# Designing a minibinder for an ADP-ribosyltransferase

The target is the NAD(P)(+)--arginine ADP-ribosyltransferase of Adineta steineri, possibly one domain of it.

Target sequence: MKGEELTAENLRSTYLKVPLLNLTEAIKKTTSFVKYEKNCPTGVTSHTITPFGLTPDDLAAIKAYTSACGLYSDLNAALRTEKIEKIQPWFSYLKLFDTAINKIPPVKRRYCRGITVSPNSSYTVGTVITWWGVTSVSTEPSTCQSFGSSGTLYNINSVSARNITNYSAIPSEAESILLPGTKVKIIKMEHDSMKDVHVIEVEEILSDSIDQPPQQDQPPQQDQPPQQDQPPQQDQPPQQD

Starting binder: VDPREILRDLLEAMARDAENGDEIDFKAFGLLRDLLRRYPGVRGIVEALASEDWPERFREFRDAVARQAAR

Modelled complex:
Amino acid sequence: MKGEELTAENLRSTYLKVPLLNLTEAIKKTTSFVKYEKNCPTGVTSHTITPFGLTPDDLAAIKAYTSACGLYSDLNAALRTEKIEKIQPWFSYLKLFDTAINKIPPVKRRYCRGITVSPNSSYTVGTVITWWGVTSVSTEPSTCQSFGSSGTLYNINSVSARNITNYSAIPSEAESILLPGTKVKIIKMEHDSMKDVHVIEVEEILSDSIDQPPQQDQPPQQDQPPQQDQPPQQDQPPQQD
Amino acid sequence: VDPREILRDLLEAMARDAENGDEIDFKAFGLLRDLLRRYPGVRGIVEALASEDWPERFREFRDAVARQAAR
């Protein structure tokens, strides 16, 4: 992005402009590529017929993100800087990962996400949060605990999260992905003073504020019956209760 | 694959994020738990690393790992 400032609103359109590379070539653009080449799985040896047209490169990108090779944490630390010089080395990986994730149909439902930090002191009901990083969410209550004192548990009503459980190195997390630049609006905030945990309910808003709720105007009477495993929709309480 | 190196890198990333006041989420804790389950000798490595005068910031993470592993 030469001469333009990187913003949350142009982040995806910016990295989507680079050529699509396979995982091996994409990680060579990063500053720590030797670590990822050594420790990340770079191929998927599977004869599995994947739904949605996921390629071996798509599967490799998802497997690497979910593996203990440092890629996901370094990526998200870079994205959270909001600085192009930190994020640009990741553009090829982001292009590959975003392309892969977008082949998976989204599932409108409630998700949860626990993190170790307190909310920004400026947060209130009505605040719109923009998540610059790749945001991992779950439908499994045991995955969504808060961590340590002063943590936060998000309950997330999302329309765009895409389930990667079947492609993850840790399927038990029941992980779904929200891509960089996701916006959510705070609709409820609580603090459990006994456990010192903040519980925040948010609702995802589509970019540029589509006011009508997402229609499943294509409830895929299409041809793929259970492409999303139809996880029974939520009723996972916030685990901190 | 070297489980000790992977564990060290994971703990260092968690320490970096904590020191910067940045969030740590379920993926870090899930990966640590999965590593401990898949490589039983790695648990002893965690204790050995802590005894090498690793930065005291790891004590909180070690205790949290012990609580998660007991579940």
């Amino acid at each position: 992005m030469k001469g333009e400032e990187l913003t949350a609103e142009n982040l995806r359109s910016t990295y989507l402009k680079v050529p699509l590379l396979n995982l091996t070539e994409a990680i060579k653009k990063t500053t720590s590529f030797v670590k990822y080449e050594k420790n990340c799985p770079t191929g998927v040896t599977s004869h599995t017929i994947t739904p949605f047209g996921l390629t071996p490169d798509d599967l490799a990108a998802i497997k690497a993100y979910t593996s203990a090779c440092g890629l996901y944490s370094d990526l998200n630390a870079a994205l959270r800087t909001e600085k192009i010089e930190k994020i640009q080395p990741w553009f090829s990986y982001l292009k590959l990962f975003d392309t892969a994730i977008n082949k998976i149909p989204p599932v409108k439902r409630r998700y949860c996400r626990g993190i170790t930090v307190s909310p920004n002191s400026s947060y209130t009901v009505g605040t719109v949060i923009t998540w610059w990083g790749v945001t991992s969410v779950s439908t499994e209550p045991s995955t969504c605990q808060s961590f340590g004192s002063s943590g936060t548990l998000y309950n997330i009503n999302s329309v765009s999260a895409r389930n990667i459980t079947n492609y993850s190195a840790i399927p038990s997390e029941a992980e779904s992905i929200l891509l960089p630049g996701t916006k959510v609006k705070i609709i409820k905030m609580e603090h459990d003073s006994m456990k010192d945990v903040h519980v925040i309910e948010v609702e995802e808003i589509l970019s540029d504020s589509i006011d009508q709720p997402p229609q499943q105007d294509q409830p895929p009477q299409q041809d793929q019956p259970p492409q999303q495993d139809q996880p029974p929709q939520q009723d996972q309480p916030p685990q901190q209760d | 694959v070297d489980p000790r190196e992977i564990l060290r890198d994971l703990l260092e990333a968690m320490a970096r994020d904590a020191e910067n006041g940045d969030e740590i989420d379920f993926k870090a804790f899930g990966l640590l738990r999965d590593l401990l389950r898949r490589y039983p000798g790695v648990r002893g490595i965690v204790e050995a690393l802590a005894s090498e005068d690793w930065p005291e910031r790891f004590r909180e993470f070690r205790d949290a790992v012990a609580r998660q592993a007991a579940r």

Every structure and binding outcome here is a computed prediction, with no experimental measurement behind it.

## The central loop and the start of helix 2

Design 1 introduces D22N, F26D, K27A and F29L. Compared with the template, meaning the best design so far and here the starting binder, its predicted binding is far worse. In the template, binder F26 lies against target S136, V137, S138, T143 and F147, K27 forms salt bridges with target E173 and E175, and F29 rests on target T116 and F147. The variant cannot be placed reliably. Putting a charge where the F26 ring sat is a plausible cause, though the mutations cannot be separated.

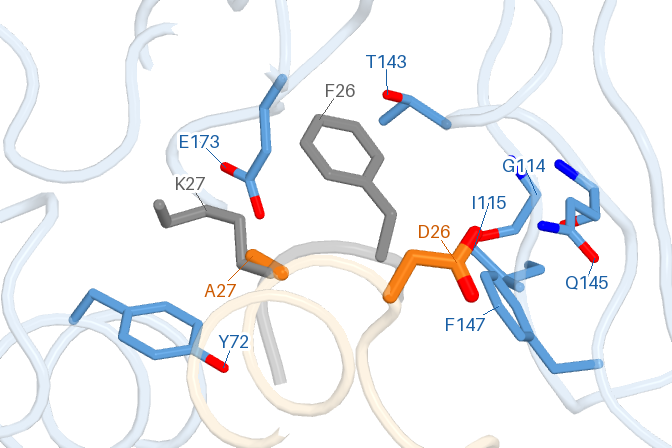
F26D and K27A overlaid on the template's pose near target Y72, T143, F147 and E173, with old side chains gray, new ones orange and target residues blue. Each close-up shows one of several predicted models, with close polar atoms joined by dashes; the text follows the consensus of the predictions, so the two can differ.

Assuming the binder acquires D9Y, D17A and D25P, the modelled complex is far less stable, with no dependable arrangement. Binder D9 and D17 only graze the target, but D25, in the loop before helix 2, pairs with target R113. Proline removes that charge and restricts the backbone, either of which could unsettle the loop.

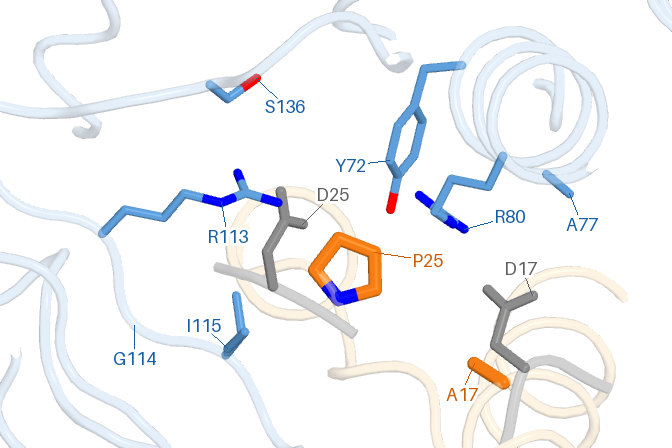
D25P and D17A overlaid on the template's pose, with target Y72, A77, R80 and R113.

As a result of E5Q, A28F and Q68L, predicted affinity holds about level, and the template stays. Binder position 5 gives up its salt bridge with target K38, and position 68 its faint contact with target F147. F28 only brushes target Y72, to which the A28 backbone was hydrogen-bonded, while binder F61 gains contact with target T116. Either the lost interactions are modest or the gain offsets them.

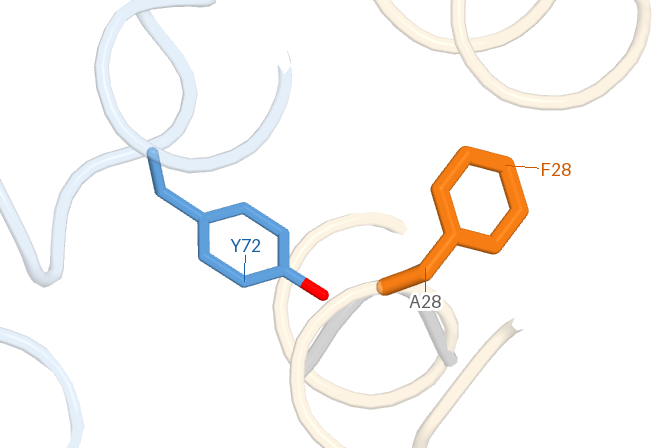
A28F beside target Y72.

The D9P, E23I, F26Y variant is judged to bind far worse than the template in the prediction, which finds no convincing fit. Isoleucine cannot keep the salt bridge from binder E23 to target R113, and tyrosine adds a hydroxyl to the closely surrounded F26 ring. Proline may also disrupt helix 1, so this is no clean test of tyrosine.

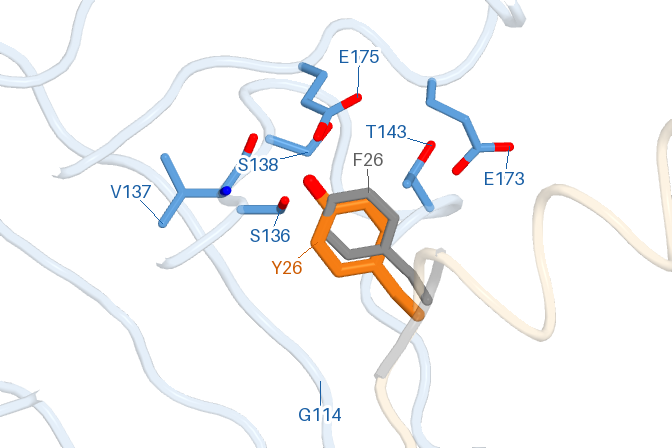
F26Y among target S136, V137, S138, T143 and E173.

With D9Q, E23W and G30K, the complex is expected to be far less stable, and its geometry is uncertain. Binder E23 normally lies along target R80 and I115 while pairing with R113, and tryptophan brings bulk without the charge. Binder G30 sits just within reach of target I170 and E173, where a long lysine may lack room.

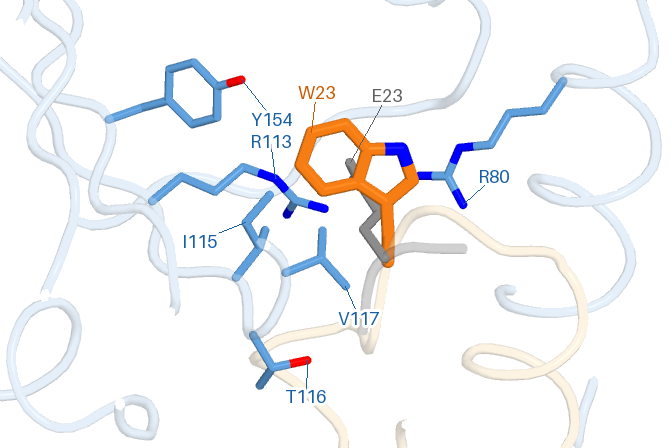
E23W with target R80, R113, I115, T116 and V117.

E5L, I24M, F26S and K27L together make computed affinity fall steeply, leaving no trustworthy model of the complex. Serine would leave most of the space around binder F26 empty, and the leucines cannot form the salt bridges of E5 and K27. Methionine also alters the side chain that binder I24 lays against target T116.

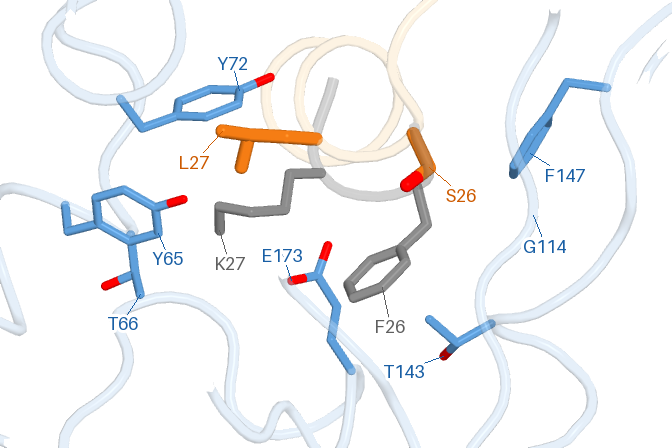
K27L and F26S overlaid on the template's pose, with target Y65, Y72, T143, F147 and E173.

The next variant carries D17E, D22G, I24T and F26L. Its predicted binding is judged far worse, and its position on the target is unresolved. Binder D17 and D22 have only marginal contacts, which directs suspicion toward I24 and F26. Leucine is hydrophobic but lacks the broad, flat face of phenylalanine, and threonine offers target T116 less nonpolar surface than isoleucine.

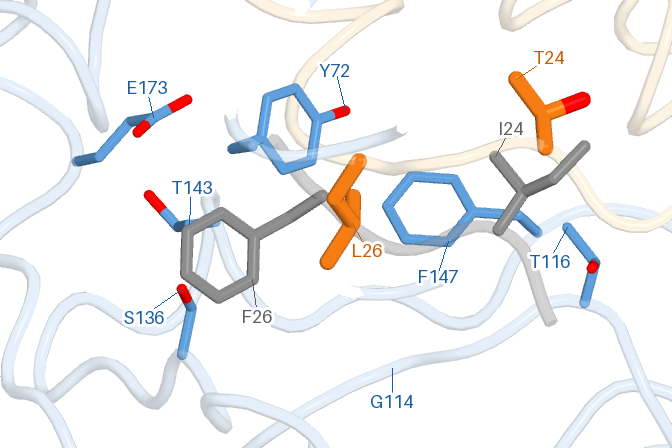
F26L and I24T overlaid on the template's pose, with target T116, S136, T143 and F147.

## The helical face and the contact with target T116

If the binder takes on R16Q, D17Y, E23S and L31W, the predicted complex is far less stable, with no well-defined docking. Two salt bridges become impossible, binder R16 to target D74 and binder E23 to target R113. Binder L31, in helix 2, fits against target S67, A68, Y72 and I170, where a rigid tryptophan may be too wide.

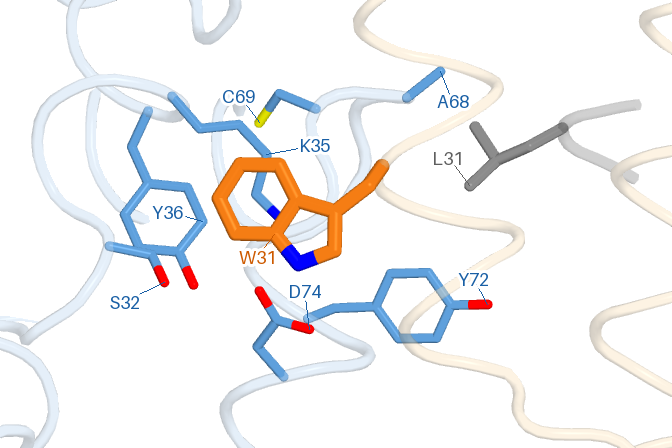
L31W overlaid on the template's pose, with target K35, A68, C69 and Y72.

Following D9S, I24T and R71P, modelled affinity decreases sharply. Binder T24 keeps both the backbone hydrogen bonds and the packing of I24 with target T116, and S9 skims target K35 as D9 did. P71 loses only a faint contact with target Q145. These contacts do not explain so large a drop.

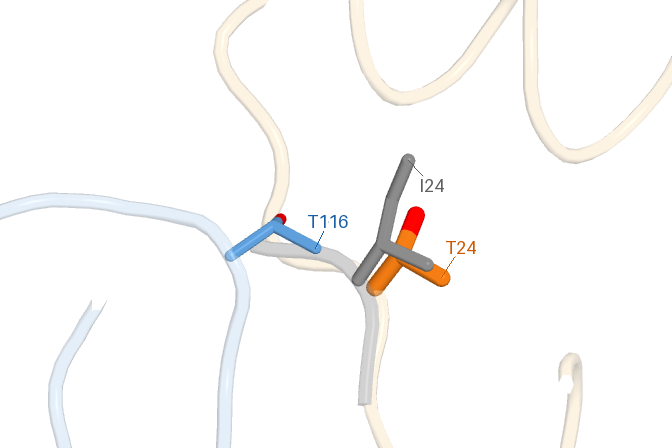
I24T beside target T116.

Set against the template, the D17Q, D25M, F29S variant is predicted to bind far worse and cannot be positioned with confidence. Methionine removes the charge that binder D25 presents to target R113, and serine removes the F29 ring from target T116 and F147. Both losses could matter, since this design gives up charge pairing and nonpolar burial at once.

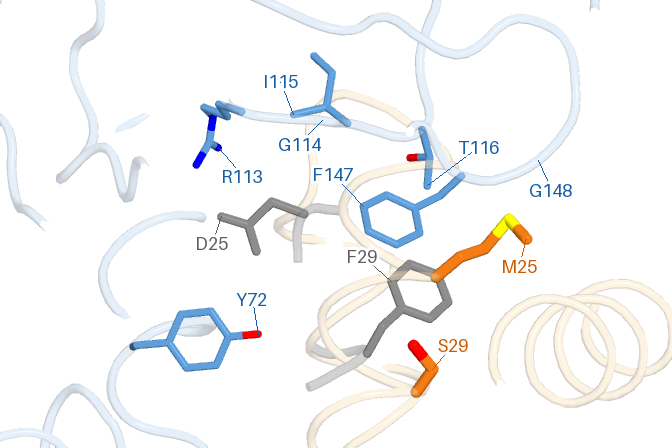
D25M and F29S overlaid on the template's pose, with target R113, T116 and F147.

Assuming the binder acquires L31R, E60H, F61I and Q68A, the modelled complex is more stable, and this design becomes the template. Binder R31 retains leucine's contacts with target A68, Y72 and I170, and adds a hydrogen bond to the target T66 backbone and a salt bridge with target E173. Binder K27 meanwhile loses its own bridge to E173.

Arginine seems suited to this site because its flexible hydrocarbon stem can pack while its charged tip reaches polar partners. In helix 4, H60 just reaches target S149, and I61 and A68 make no lasting contact. L31R shows the clearest gain in contacts, but the improvement belongs to the set.

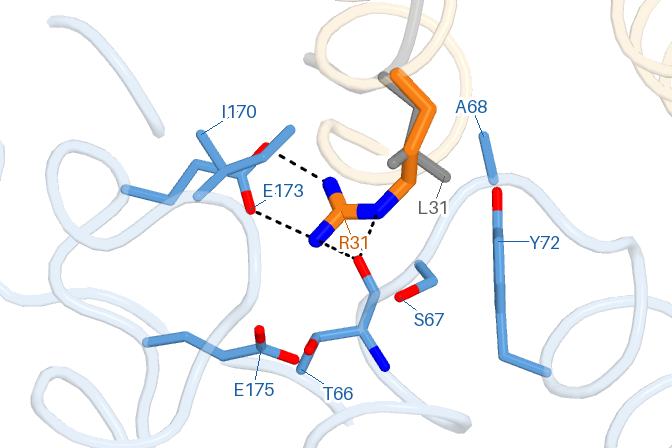
L31R with target T66, A68, Y72, I170 and E173.

## Helix 1 and its partners in the interface core

As a result of E5A, G21A and D22V, predicted affinity decreases, so the template is kept. Binder position 5 loses its packing and salt bridge with target K38, while A21 grazes target V117 just as glycine did. V22 now lies against target R80, and binder E23 loses its packing there. Design 3 tolerated losing the K38 bridge, so the loop mutations may carry part of the cost.

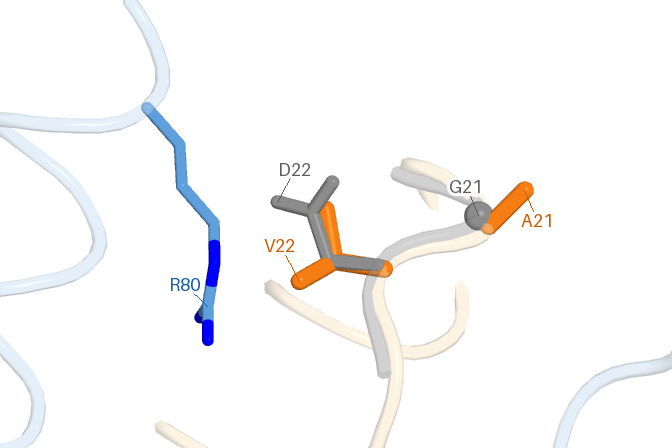
D22V and G21A, with target R80.

The L10F, R16K, K27A, H60S variant is judged far worse than the template in predicted binding. Binder K16 keeps neither arginine's salt bridge with target D74 nor its hydrogen bond to the target S73 backbone, suggesting that charge alone is insufficient there. A27 loses the bridge to target E175, and S60 no longer reaches the target.

Binder F10 takes over contact with target A68 from I6, and binder D9 parts from target K35. New backbone hydrogen bonds, from binder F26 to target G114 and binder R31 to target Y65, evidently do not compensate.

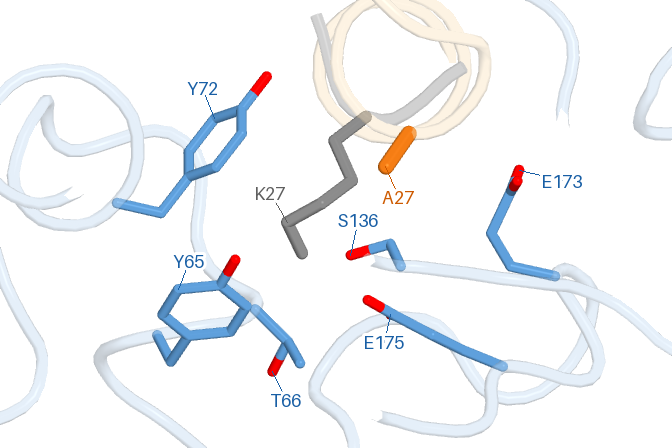
K27A with target Y65, Y72, S136, E173 and E175.

Given E5T, D9E, L10A and D22F, the complex is expected to be far less stable, and no reliable binding geometry emerges. In this template, binder E5 and D9 pair with target K38 and K35. Threonine removes one charge and glutamate moves the other outward. Alanine may also weaken the binder's own packing, while F22 puts a large ring in the loop near target R80.

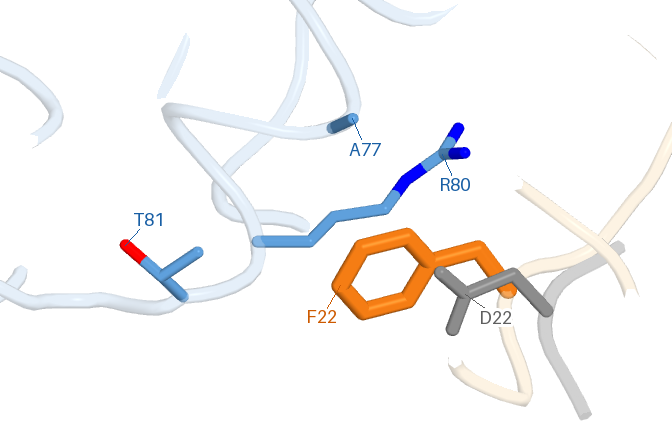
D22F with target A77, R80 and T81.

With D22G, F26S, K27R and F29M, computed affinity drops steeply and the binder's placement is uncertain. Arginine preserves the charge at binder position 27, but both aromatic rings near target F147 are gone. Their loss is a likely cause, perhaps compounded by glycine loosening the loop.

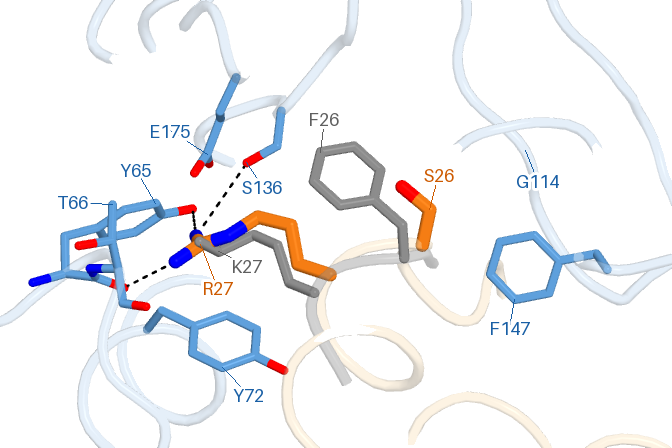
K27R and F26S overlaid on the template's pose, with target Y65, Y72, S136, F147 and E175.

The V1P, I6L, K27A variant is predicted to bind better than the template and replaces it. Binder P1 settles against target N39, whereas valine only brushed K38, and L6 keeps contact with N39 while leaving target A68. A27 still touches target Y72 but gives up the bridge to E175.

The binder also sits differently on the target. Its D17 and D22 gain salt bridges with target R80 as E23 loses one, E23 reaches target V117, and F26 leaves target E173 and E175. A smaller residue at 27 may permit this movement, but K27A also appears in designs 1 and 13, so it is no guarantee of improvement.

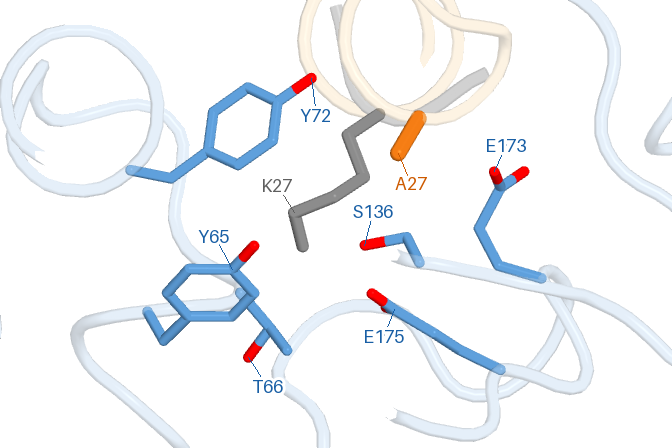
K27A in this design, with target Y65, Y72, S136, E173 and E175.

## The acidic loop and the contact with target Y72

Should the binder acquire E19F, D25K, F26I and F58Y, the modelled complex is far less stable, with no credible docked structure. Binder E19 and F58 have no persistent target contacts. D25, however, hydrogen-bonds to target Y72 and pairs with R113, which lysine would be expected to repel. Branched isoleucine is also unlikely to fill the F26 site, now bordered by target R113, S136 to S138, T143 and C144.

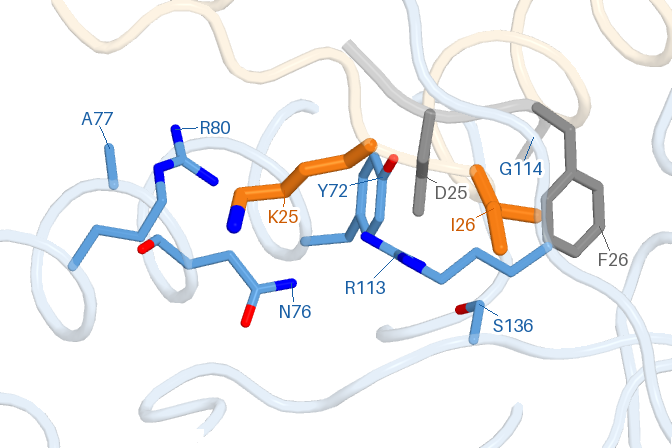
F26I and D25K overlaid on the template's pose, with target Y72, R113, G114 and S136.

As a result of A18T, E19K, A28E and P55N, predicted affinity decreases greatly, and the template stands. Binder positions 18, 19 and 55 have no stable target contact before or after, while E28 loses the backbone hydrogen bond to target Y72. The binder moves, separating its D17 from target R80, D25 from Y72 and F26 from C144. Since design 3 tolerated phenylalanine at 28, charge may be a greater problem than size, though the other mutations could contribute.

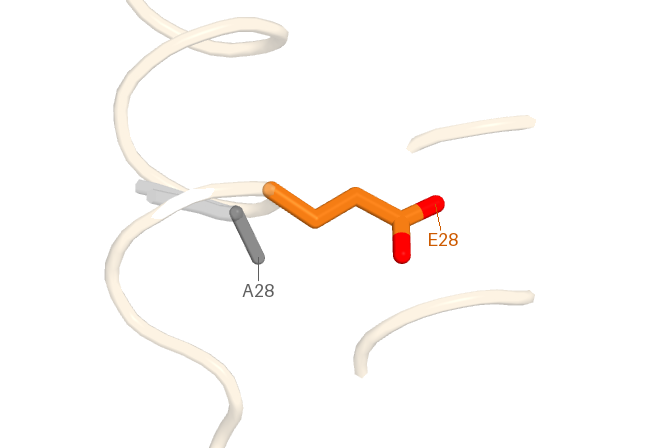
A28E, with the old binder overlaid on the new pose and no target residue close enough to draw.

## What the target asks of a binder

The best design overall is design 16, which carries V1P, I6L, K27A, L31R, E60H, F61I and Q68A. Its predicted binding is far better than the starting binder's, and its interface is modelled with confidence.

Final binder: PDPRELLRDLLEAMARDAENGDEIDFAAFGRLRDLLRRYPGVRGIVEALASEDWPERFRHIRDAVARAAAR

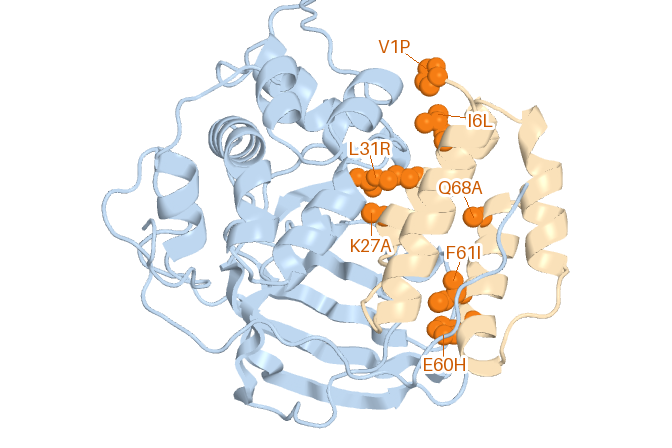
The whole final complex, with the target pale blue, the binder pale orange and side chains that differ from the start as orange spheres.

The predictions favor a core built from binder F26, against the target's S136 to S138 strand and T143, and F29, against target T116 and F147. Beside them, I24 holds target T116 through backbone hydrogen bonds and a nonpolar side chain. Acidic E23 and D25 face target R113. Every design altering one of these positions fares far worse, although always alongside other mutations.

Around this core, the predictions favor acids at binder positions 17 and 22 for target R80, and arginine at 16 for target D74 and S73. Arginine at 31 packs against target Y72 and I170 and, in the final model, hydrogen-bonds to the Y65 backbone, while binder R33 supplies the bridge to target E173. Alanines at 27 and 28 suit the approach to target Y72, though lysine at 27 and phenylalanine at 28 are also accommodated. At the edges, binder P1 and L6 meet target N39, and H60 and I61 meet target T116.

On these predictions, the changes to avoid are replacing the two central phenylalanines, removing or reversing the loop's negative charges, and shortening R16. A wide ring at 31 and an acid at 28 also look risky, although each appears in just one design with several mutations.